# Fitting a helical minibinder to the copper chaperone PCu(A)C

How do you grip a surface where oily side chains and charged ones sit side by side? That is the problem posed by this site on PCu(A)C, a copper chaperone from Alphaproteobacteria. Its strands and loops mix flexible methionines with arginines, alanines and glycines, and any polar group that a binder covers gives up some of its contact with water.

The target sequence is: MSTVSRYGALALALLFIAPTAWAQDYTQGDLKIVRPWARETARMARAGGAFMTIENTGGAPDRLLKAASPVAARTEVHTVIQDGDVMRMREVPAIDLAPKAKVELKPGGYHVMLMELKAPLKAGDRFPLTLTFEKAGTITVDISVEKLSGTAPDHGKMKH

The starting design is a helical minibinder of 85 residues: SALLDFLKEEDRKELFQILQMIALESVKLAKKNSEKEVNEIIDEEIDFIMDDLKEKYKSEKAEELANEERDEYIKKIKEYVKENQ

Modelled complex:
Amino acid sequence: MSTVSRYGALALALLFIAPTAWAQDYTQGDLKIVRPWARETARMARAGGAFMTIENTGGAPDRLLKAASPVAARTEVHTVIQDGDVMRMREVPAIDLAPKAKVELKPGGYHVMLMELKAPLKAGDRFPLTLTFEKAGTITVDISVEKLSGTAPDHGKMKH
Amino acid sequence: SALLDFLKEEDRKELFQILQMIALESVKLAKKNSEKEVNEIIDEEIDFIMDDLKEKYKSEKAEELANEERDEYIKKIKEYVKENQ
């Protein structure tokens, strides 16, 4: 009983703790990449956006230098700049990741721009995105494509 | 515009970002594609956004405003593309 109970308890714990794909964060050195996602696109769209939160848990600065994905011929890192009464998207050479900072790549701010898409991004799809950091190196994360207007998995206000 | 005033702040910000993305990519597309092809893409991308807003809000007011302002956004983006070729 006790020997079977120990193995049975471990098996049940593994079943109960089995990771849910939607909750998986990525870690590369001192960097955590939280909830990578992309906005679905129109059928004929040639550009898309990808978003995430990057947390630098370390004491040294890092930088996101570039991103790449097989779904687009070109990928750029962009920001949005207020220019008078209009907002303009602008490519940046890098995103600074200060020590202990949480940097959001979100609609209306920093983002990964996917250009010359090979096919539309449809809600429910997933695709790889490779991020290159100056210090932490290279990691590939899976991007979840979500509906444009409804933040698909959860509408909680904490999800800004 | 009346649509922008109607939208929640988060949706307004996202609409602005999407409109800017369409405009910037369309300028780049115009360098490699015919005006007809670029205009067709602009029309479809604007219709996609407007349909999405109608679906999200599920109200007659949202549908009315999205339908009424669709052509204005399309016109502004097409003008932006011509001015920046």

None of these binders has been made or tested, so all structures and outcomes are predictions. Each round makes one replacement in the parent sequence, meaning the best design so far. At the outset, the binder meets the target through its second and third helices.

## Round 1: Leu29→Asp

Leu29→Asp leaves predicted binding about the same. On helix 2, the leucine rests against the target's Arg46, and aspartate keeps that contact while adding a salt bridge. The attraction may only just repay the cost of pulling water off two charges. The parent sequence keeps leucine.

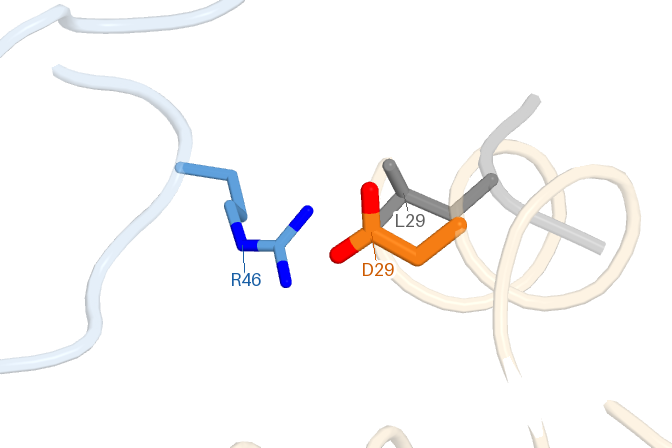
Leu29→Asp beside target Arg46, with the old side chain gray, the new one orange and target residues blue. Here and below, any dashes link polar atoms that lie close in one sampled model; the text follows the consensus of the predictions, so the two can differ.

## Round 2: Leu24→Lys

Leu24→Lys is predicted to impair binding severely. The leucine, on helix 2, only grazes the target's Met89, yet with lysine the binder has no reliable placement at all. So light a contact does not explain so large an effect, though a charge may be unwelcome near this methionine. Leucine stays.

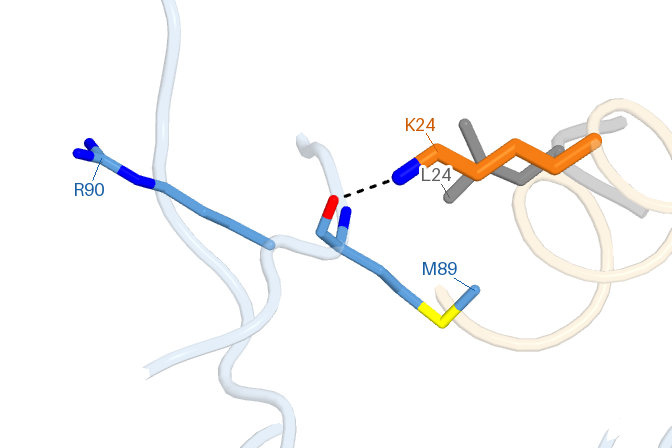
Leu24→Lys near target Met89 and Arg90.

## Round 3: Gln20→Glu

With Gln20→Glu, the modelled interaction is essentially unchanged. The helix 2 glutamine touches target Met89 and hydrogen-bonds to the backbone of Met87. Glutamate lies against the target's Arg88 and Met89 and bonds to the Met89 backbone instead. This looks like an even trade, and it is not carried forward.

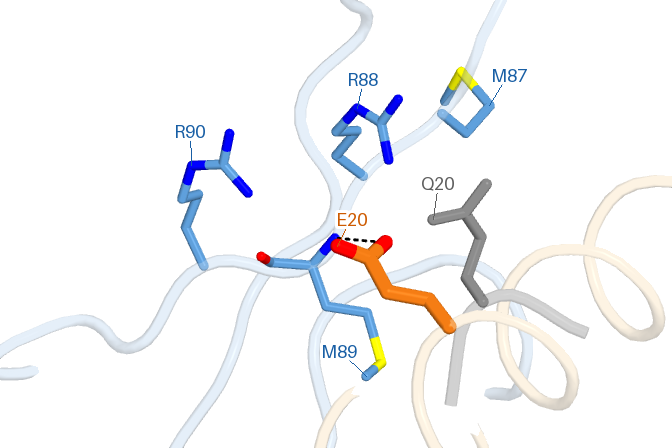
Gln20→Glu alongside target residues Met87 through Arg90.

## Round 4: Met21→Gln

The calculation strongly disfavors Met21→Gln. The methionine reaches from helix 2 into a nonpolar patch formed by the target's Ala47, Gly48, Met89 and Met113, whereas the glutamine variant yields no trustworthy complex. Glutamine is similar in length, so the likely trouble is its amide, which needs hydrogen-bond partners that these side chains hardly offer. Methionine is retained.

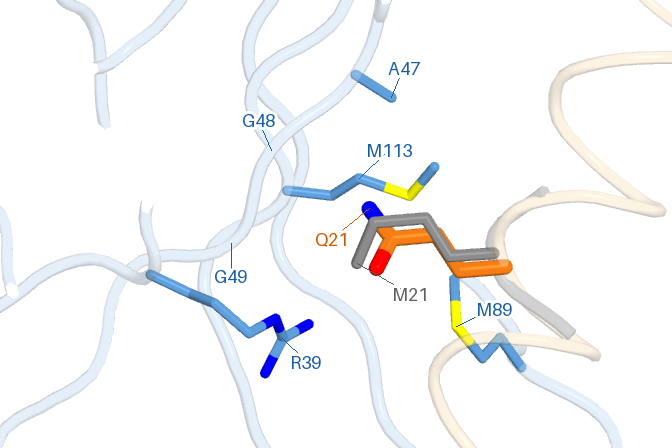
Met21→Gln, overlaid on the parent's pose, with target Ala47, Gly48, Met89 and Met113.

## Round 5: Glu14→Ile

Glu14→Ile is predicted to be harmless but no help. This helix 2 position exchanges a salt bridge with target Arg39 for nonpolar contact with Pro107, while the binder's Met21 loses touch with target Ala47. Gains and losses appear to cancel, and the parent sequence stands.

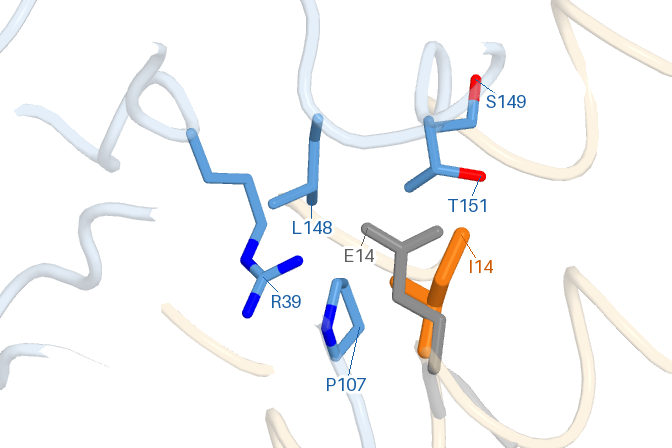
Glu14→Ile with target Arg39, Pro107, Leu148 and Ser149.

## Round 6: Phe48→Tyr

The modelled interface deteriorates sharply with Phe48→Tyr. On helix 3, phenylalanine nestles against the target's Glu40, Thr41, Ala42 and Leu148. Tyrosine adds just one hydroxyl, but the binder can no longer be positioned with confidence. The site may lack either room or a hydrogen-bond partner for that group, and the replacement is dropped.

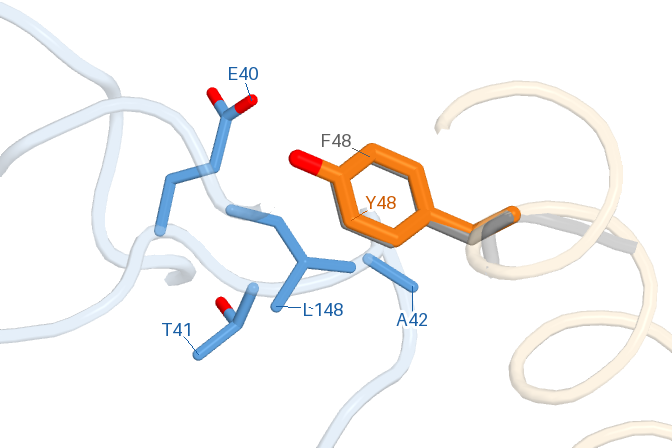
Phe48→Tyr, overlaid on the parent's pose, among target Glu40, Thr41, Ala42 and Leu148.

## Round 7: Glu25→Phe

Glu25→Phe is predicted to improve binding. The helix 2 glutamate lies against target Arg46 and Ala47 without forming a salt bridge. Phenylalanine covers the target's Ala47, Gly48, Met89 and Met113, a plausible home for a ring, since small residues leave space and methionines mold around aromatic faces.

The binder also shifts. Its Met21 reaches target His111, and its Leu24 gains target Val80 and Met87. In exchange, its Gln17 and Gln20 lose their hydrogen bonds to the target backbone, and Gln20 leaves target Met89. This variant becomes the parent sequence.

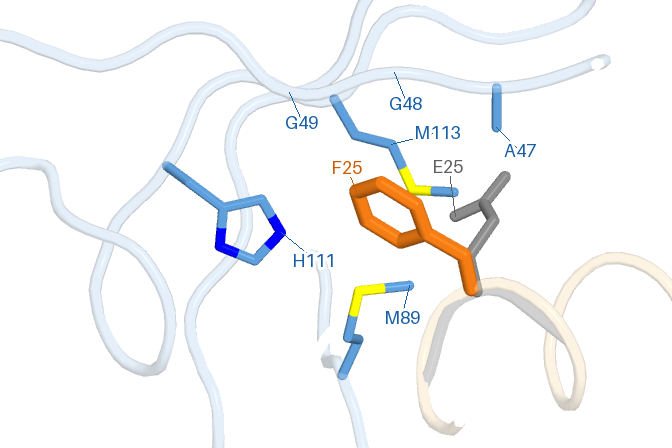
Glu25→Phe with target Ala47, Gly48, Met89 and Met113, the old binder overlaid on the new pose.

## Round 8: Leu24→Val

Leu24→Val makes the modelled interaction weaker. Leucine now sits against the target's Val80, Met87, Arg88 and Met89, while valine, apparently too short, holds no consistent contact. The binder moves, picking up contacts with target Met87 and Met89 through other residues, but its Phe25 loses target Gly48 and Met89, and its Met21 loses target His111. Leucine is kept.

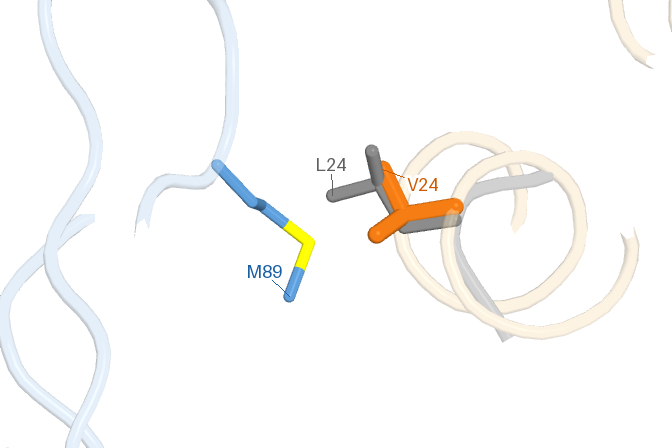
Leu24→Val near target Met89, the old binder overlaid on the new pose.

## Round 9: Lys28→Tyr

Lys28→Tyr is favored by the calculation. The helix 2 lysine forms a salt bridge with the target's Glu76 and touches its His78, Met89, Met113 and Met115. Tyrosine gives up the bridge and settles on target Ala47, Met113 and Met115, where a broad ring probably suits the methionines better than a charged chain.

Another shift in pose may contribute. The binder's Glu14 gains hydrogen bonds to target Ser149, and its Glu37 meets target Met44. Meanwhile, binder Ile18 lets go of target Leu148, and binder Glu44 of target Met44. Tyr28 joins Phe25 in the parent sequence.

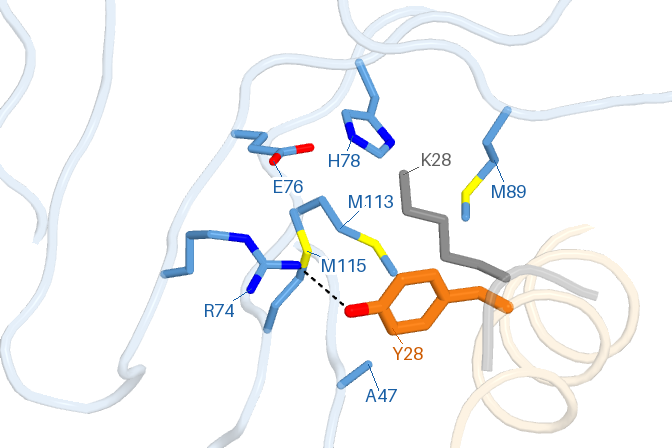
Lys28→Tyr among target Ala47, Glu76, His78, Met113 and Met115.

## Round 10: Leu29→Asp

Leu29→Asp is predicted to be helpful this time. Leucine still leans on target Arg46, whereas aspartate only brushes Arg46 and Ala47, so direct contacts do not explain the gain. Longer-range attraction to the arginine is one possibility. The same replacement was neutral in round 1, which shows how an effect can depend on the surrounding design. Asp29 is carried forward.

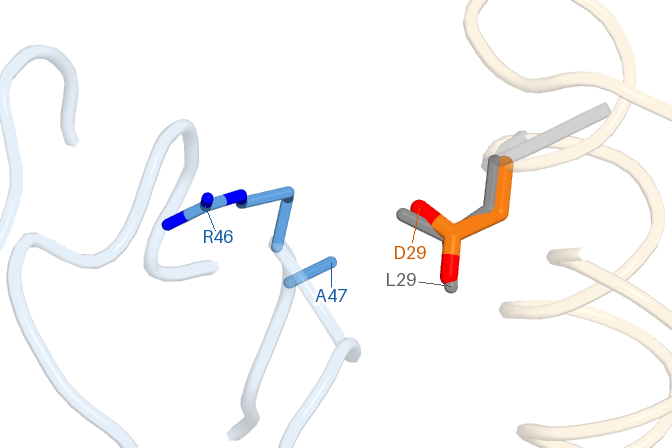
Leu29→Asp beside target Arg46 and Ala47.

## Round 11: Glu37→Lys

Glu37→Lys makes little difference to predicted binding. On helix 3, glutamate has only a glancing contact with target Met44, and lysine lies against it more fully. Neither forms a salt bridge with the target, which may be why reversing the charge matters so little. Glutamate remains.

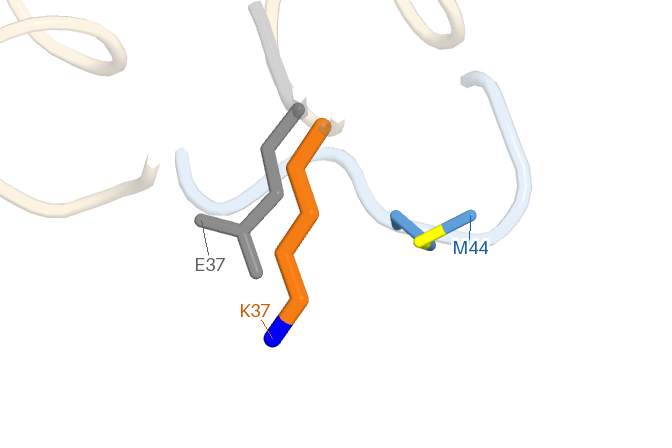
Glu37→Lys next to target Met44.

## Round 12: Asp52→Tyr

Asp52→Tyr is predicted to be harmful. The helix 3 aspartate forms a salt bridge with target Lys147, hydrogen-bonds to the Leu148 backbone, and touches both residues and Thr151. Tyrosine merely rests on Leu148. Losing those polar links seems to outweigh any relief from removing a negative charge near the target's Glu40, so aspartate stays.

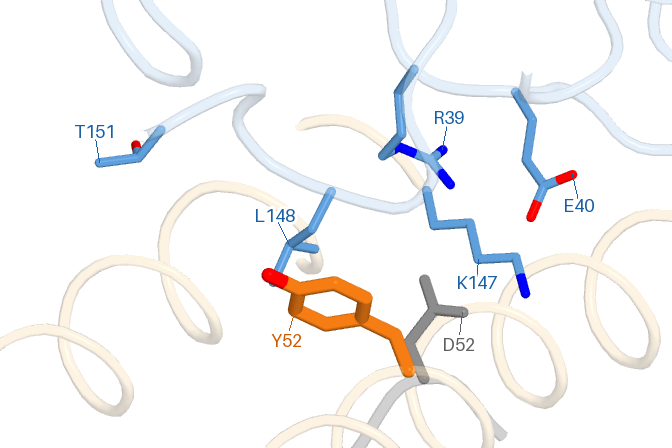
Asp52→Tyr with target Glu40, Lys147, Leu148 and Thr151.

## Round 13: Ile49→Gln

With Ile49→Gln, the modelled interaction gets weaker. Isoleucine, on helix 3, scarcely reaches the target's Arg39 and Leu148, while glutamine hydrogen-bonds to the first and presses against the second. These added contacts do not account for the decline. Perhaps isoleucine helps hold the binder's own helices together. The parent sequence is unchanged.

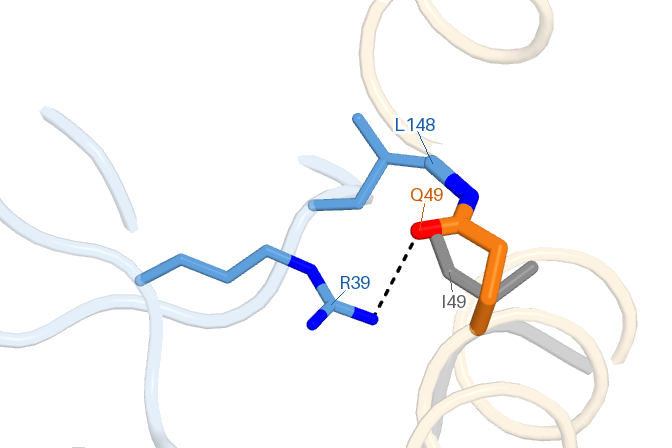
Ile49→Gln near target Arg39 and Leu148.

## Round 14: Glu14→Val

The calculation disfavors Glu14→Val. Glutamate now touches target Leu148 and hydrogen-bonds to both the side chain and backbone of Ser149. Valine keeps only the Leu148 contact, and a new salt bridge from binder Glu55 to target Lys147 apparently cannot compensate. Isoleucine may have been tolerated in round 5 because Glu14 had not yet formed these hydrogen bonds. Glutamate is retained.

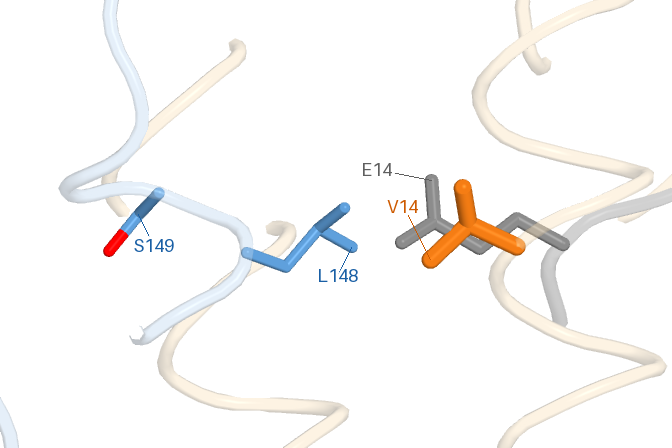
Glu14→Val beside target Leu148 and Ser149.

## Round 15: Leu24→Met

Predicted binding holds steady with Leu24→Met. Like leucine, methionine contacts the target's Val80, Met87, Arg88 and Met89, suggesting that another nonpolar chain with enough reach can do the job. Binder Asp29 also settles against target Arg46, but with no clear benefit overall, leucine stays.

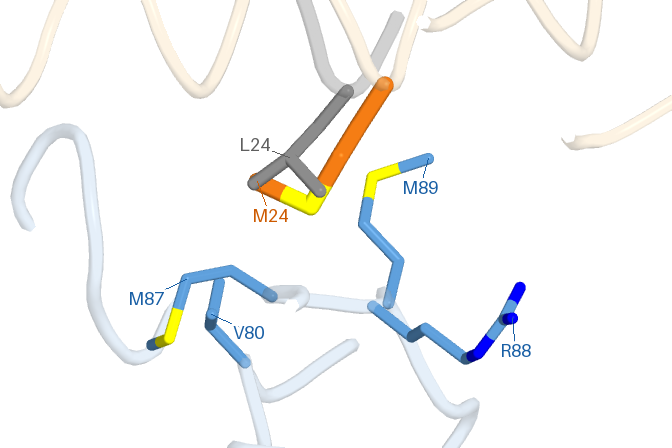
Leu24→Met among target Val80, Met87, Arg88 and Met89.

## Round 16: Glu40→Lys

Glu40→Lys, on the binder's helix 3, is neutral in the calculation. Glutamate touches target Met44, while lysine finds no lasting partner on the target. That contact seems to contribute little, and the replacement is not adopted.

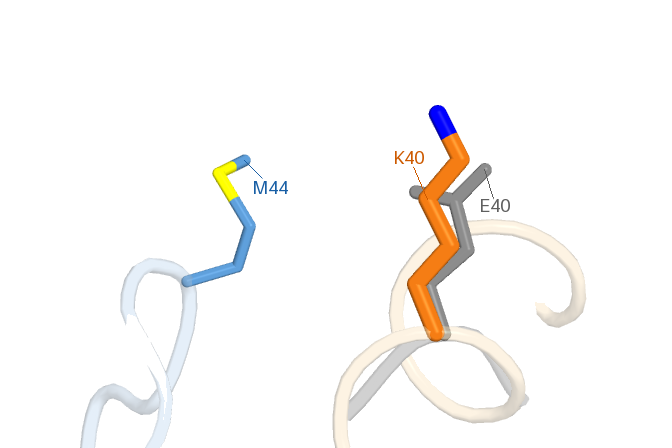
The binder's Glu40→Lys near target Met44.

## Round 17: Leu24→Glu

Leu24→Glu is predicted to impair binding. Glutamate keeps leucine's contacts with target Arg88 and Met89 but loses Val80 and Met87, and it forms no salt bridge with the arginine. Elsewhere, binder Asn84 gains a hydrogen bond to target Arg88, while binder Phe48 slips off target Thr41 and Ala42. As with lysine, a charged group appears ill suited to this mostly nonpolar patch. Leucine remains.

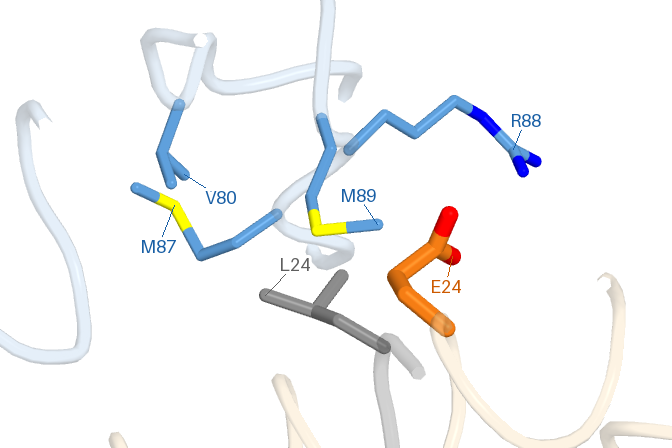
Leu24→Glu with target Val80, Met87, Arg88 and Met89.

## The resulting design

The best design overall is the one from round 10, carrying Glu25→Phe + Lys28→Tyr + Leu29→Asp. Its predicted binding is far better than that of the starting design, and its interface is modelled with confidence.

Its sequence is: SALLDFLKEEDRKELFQILQMIALFSVYDAKKNSEKEVNEIIDEEIDFIMDDLKEKYKSEKAEELANEERDEYIKKIKEYVKENQ

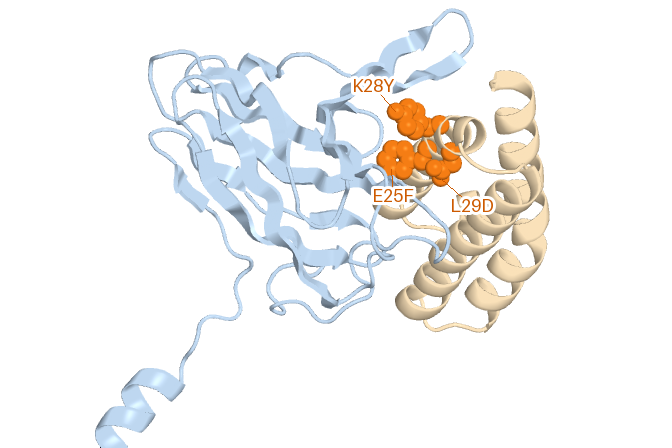
The whole complex, with the target pale blue, the binder pale orange and the side chains of Glu25→Phe + Lys28→Tyr + Leu29→Asp as orange spheres.

## What this target wants from a binder

The predictions favor a nonpolar face on helix 2, laid across the target's methionine-rich strands. Aromatic rings suit binder positions 25 and 28: phenylalanine ends up over target Gly48, Gly49, Met89, His111 and Met113, and tyrosine over target Met113 and Met115. Position 24 calls for a nonpolar chain with the reach of leucine or methionine. As judged in the starting pose, methionine is much preferred to glutamine at 21, and phenylalanine to tyrosine at 48 on helix 3.

Around that core, the calculation favors certain acidic residues. Binder Glu14 hydrogen-bonds to target Ser149, and binder Asp52 pairs with target Lys147 and the Leu148 backbone. Aspartate at 29 is predicted to help once both new rings are present, for reasons the contacts leave unclear. Binder positions 37 and 40 tolerate either glutamate or lysine.

The predictions argue against a charged or short side chain at 24, an amide at 21 or 49, an added hydroxyl at 48, and giving up the polar links to the target's Lys147–Ser149 loop for valine at 14 or tyrosine at 52.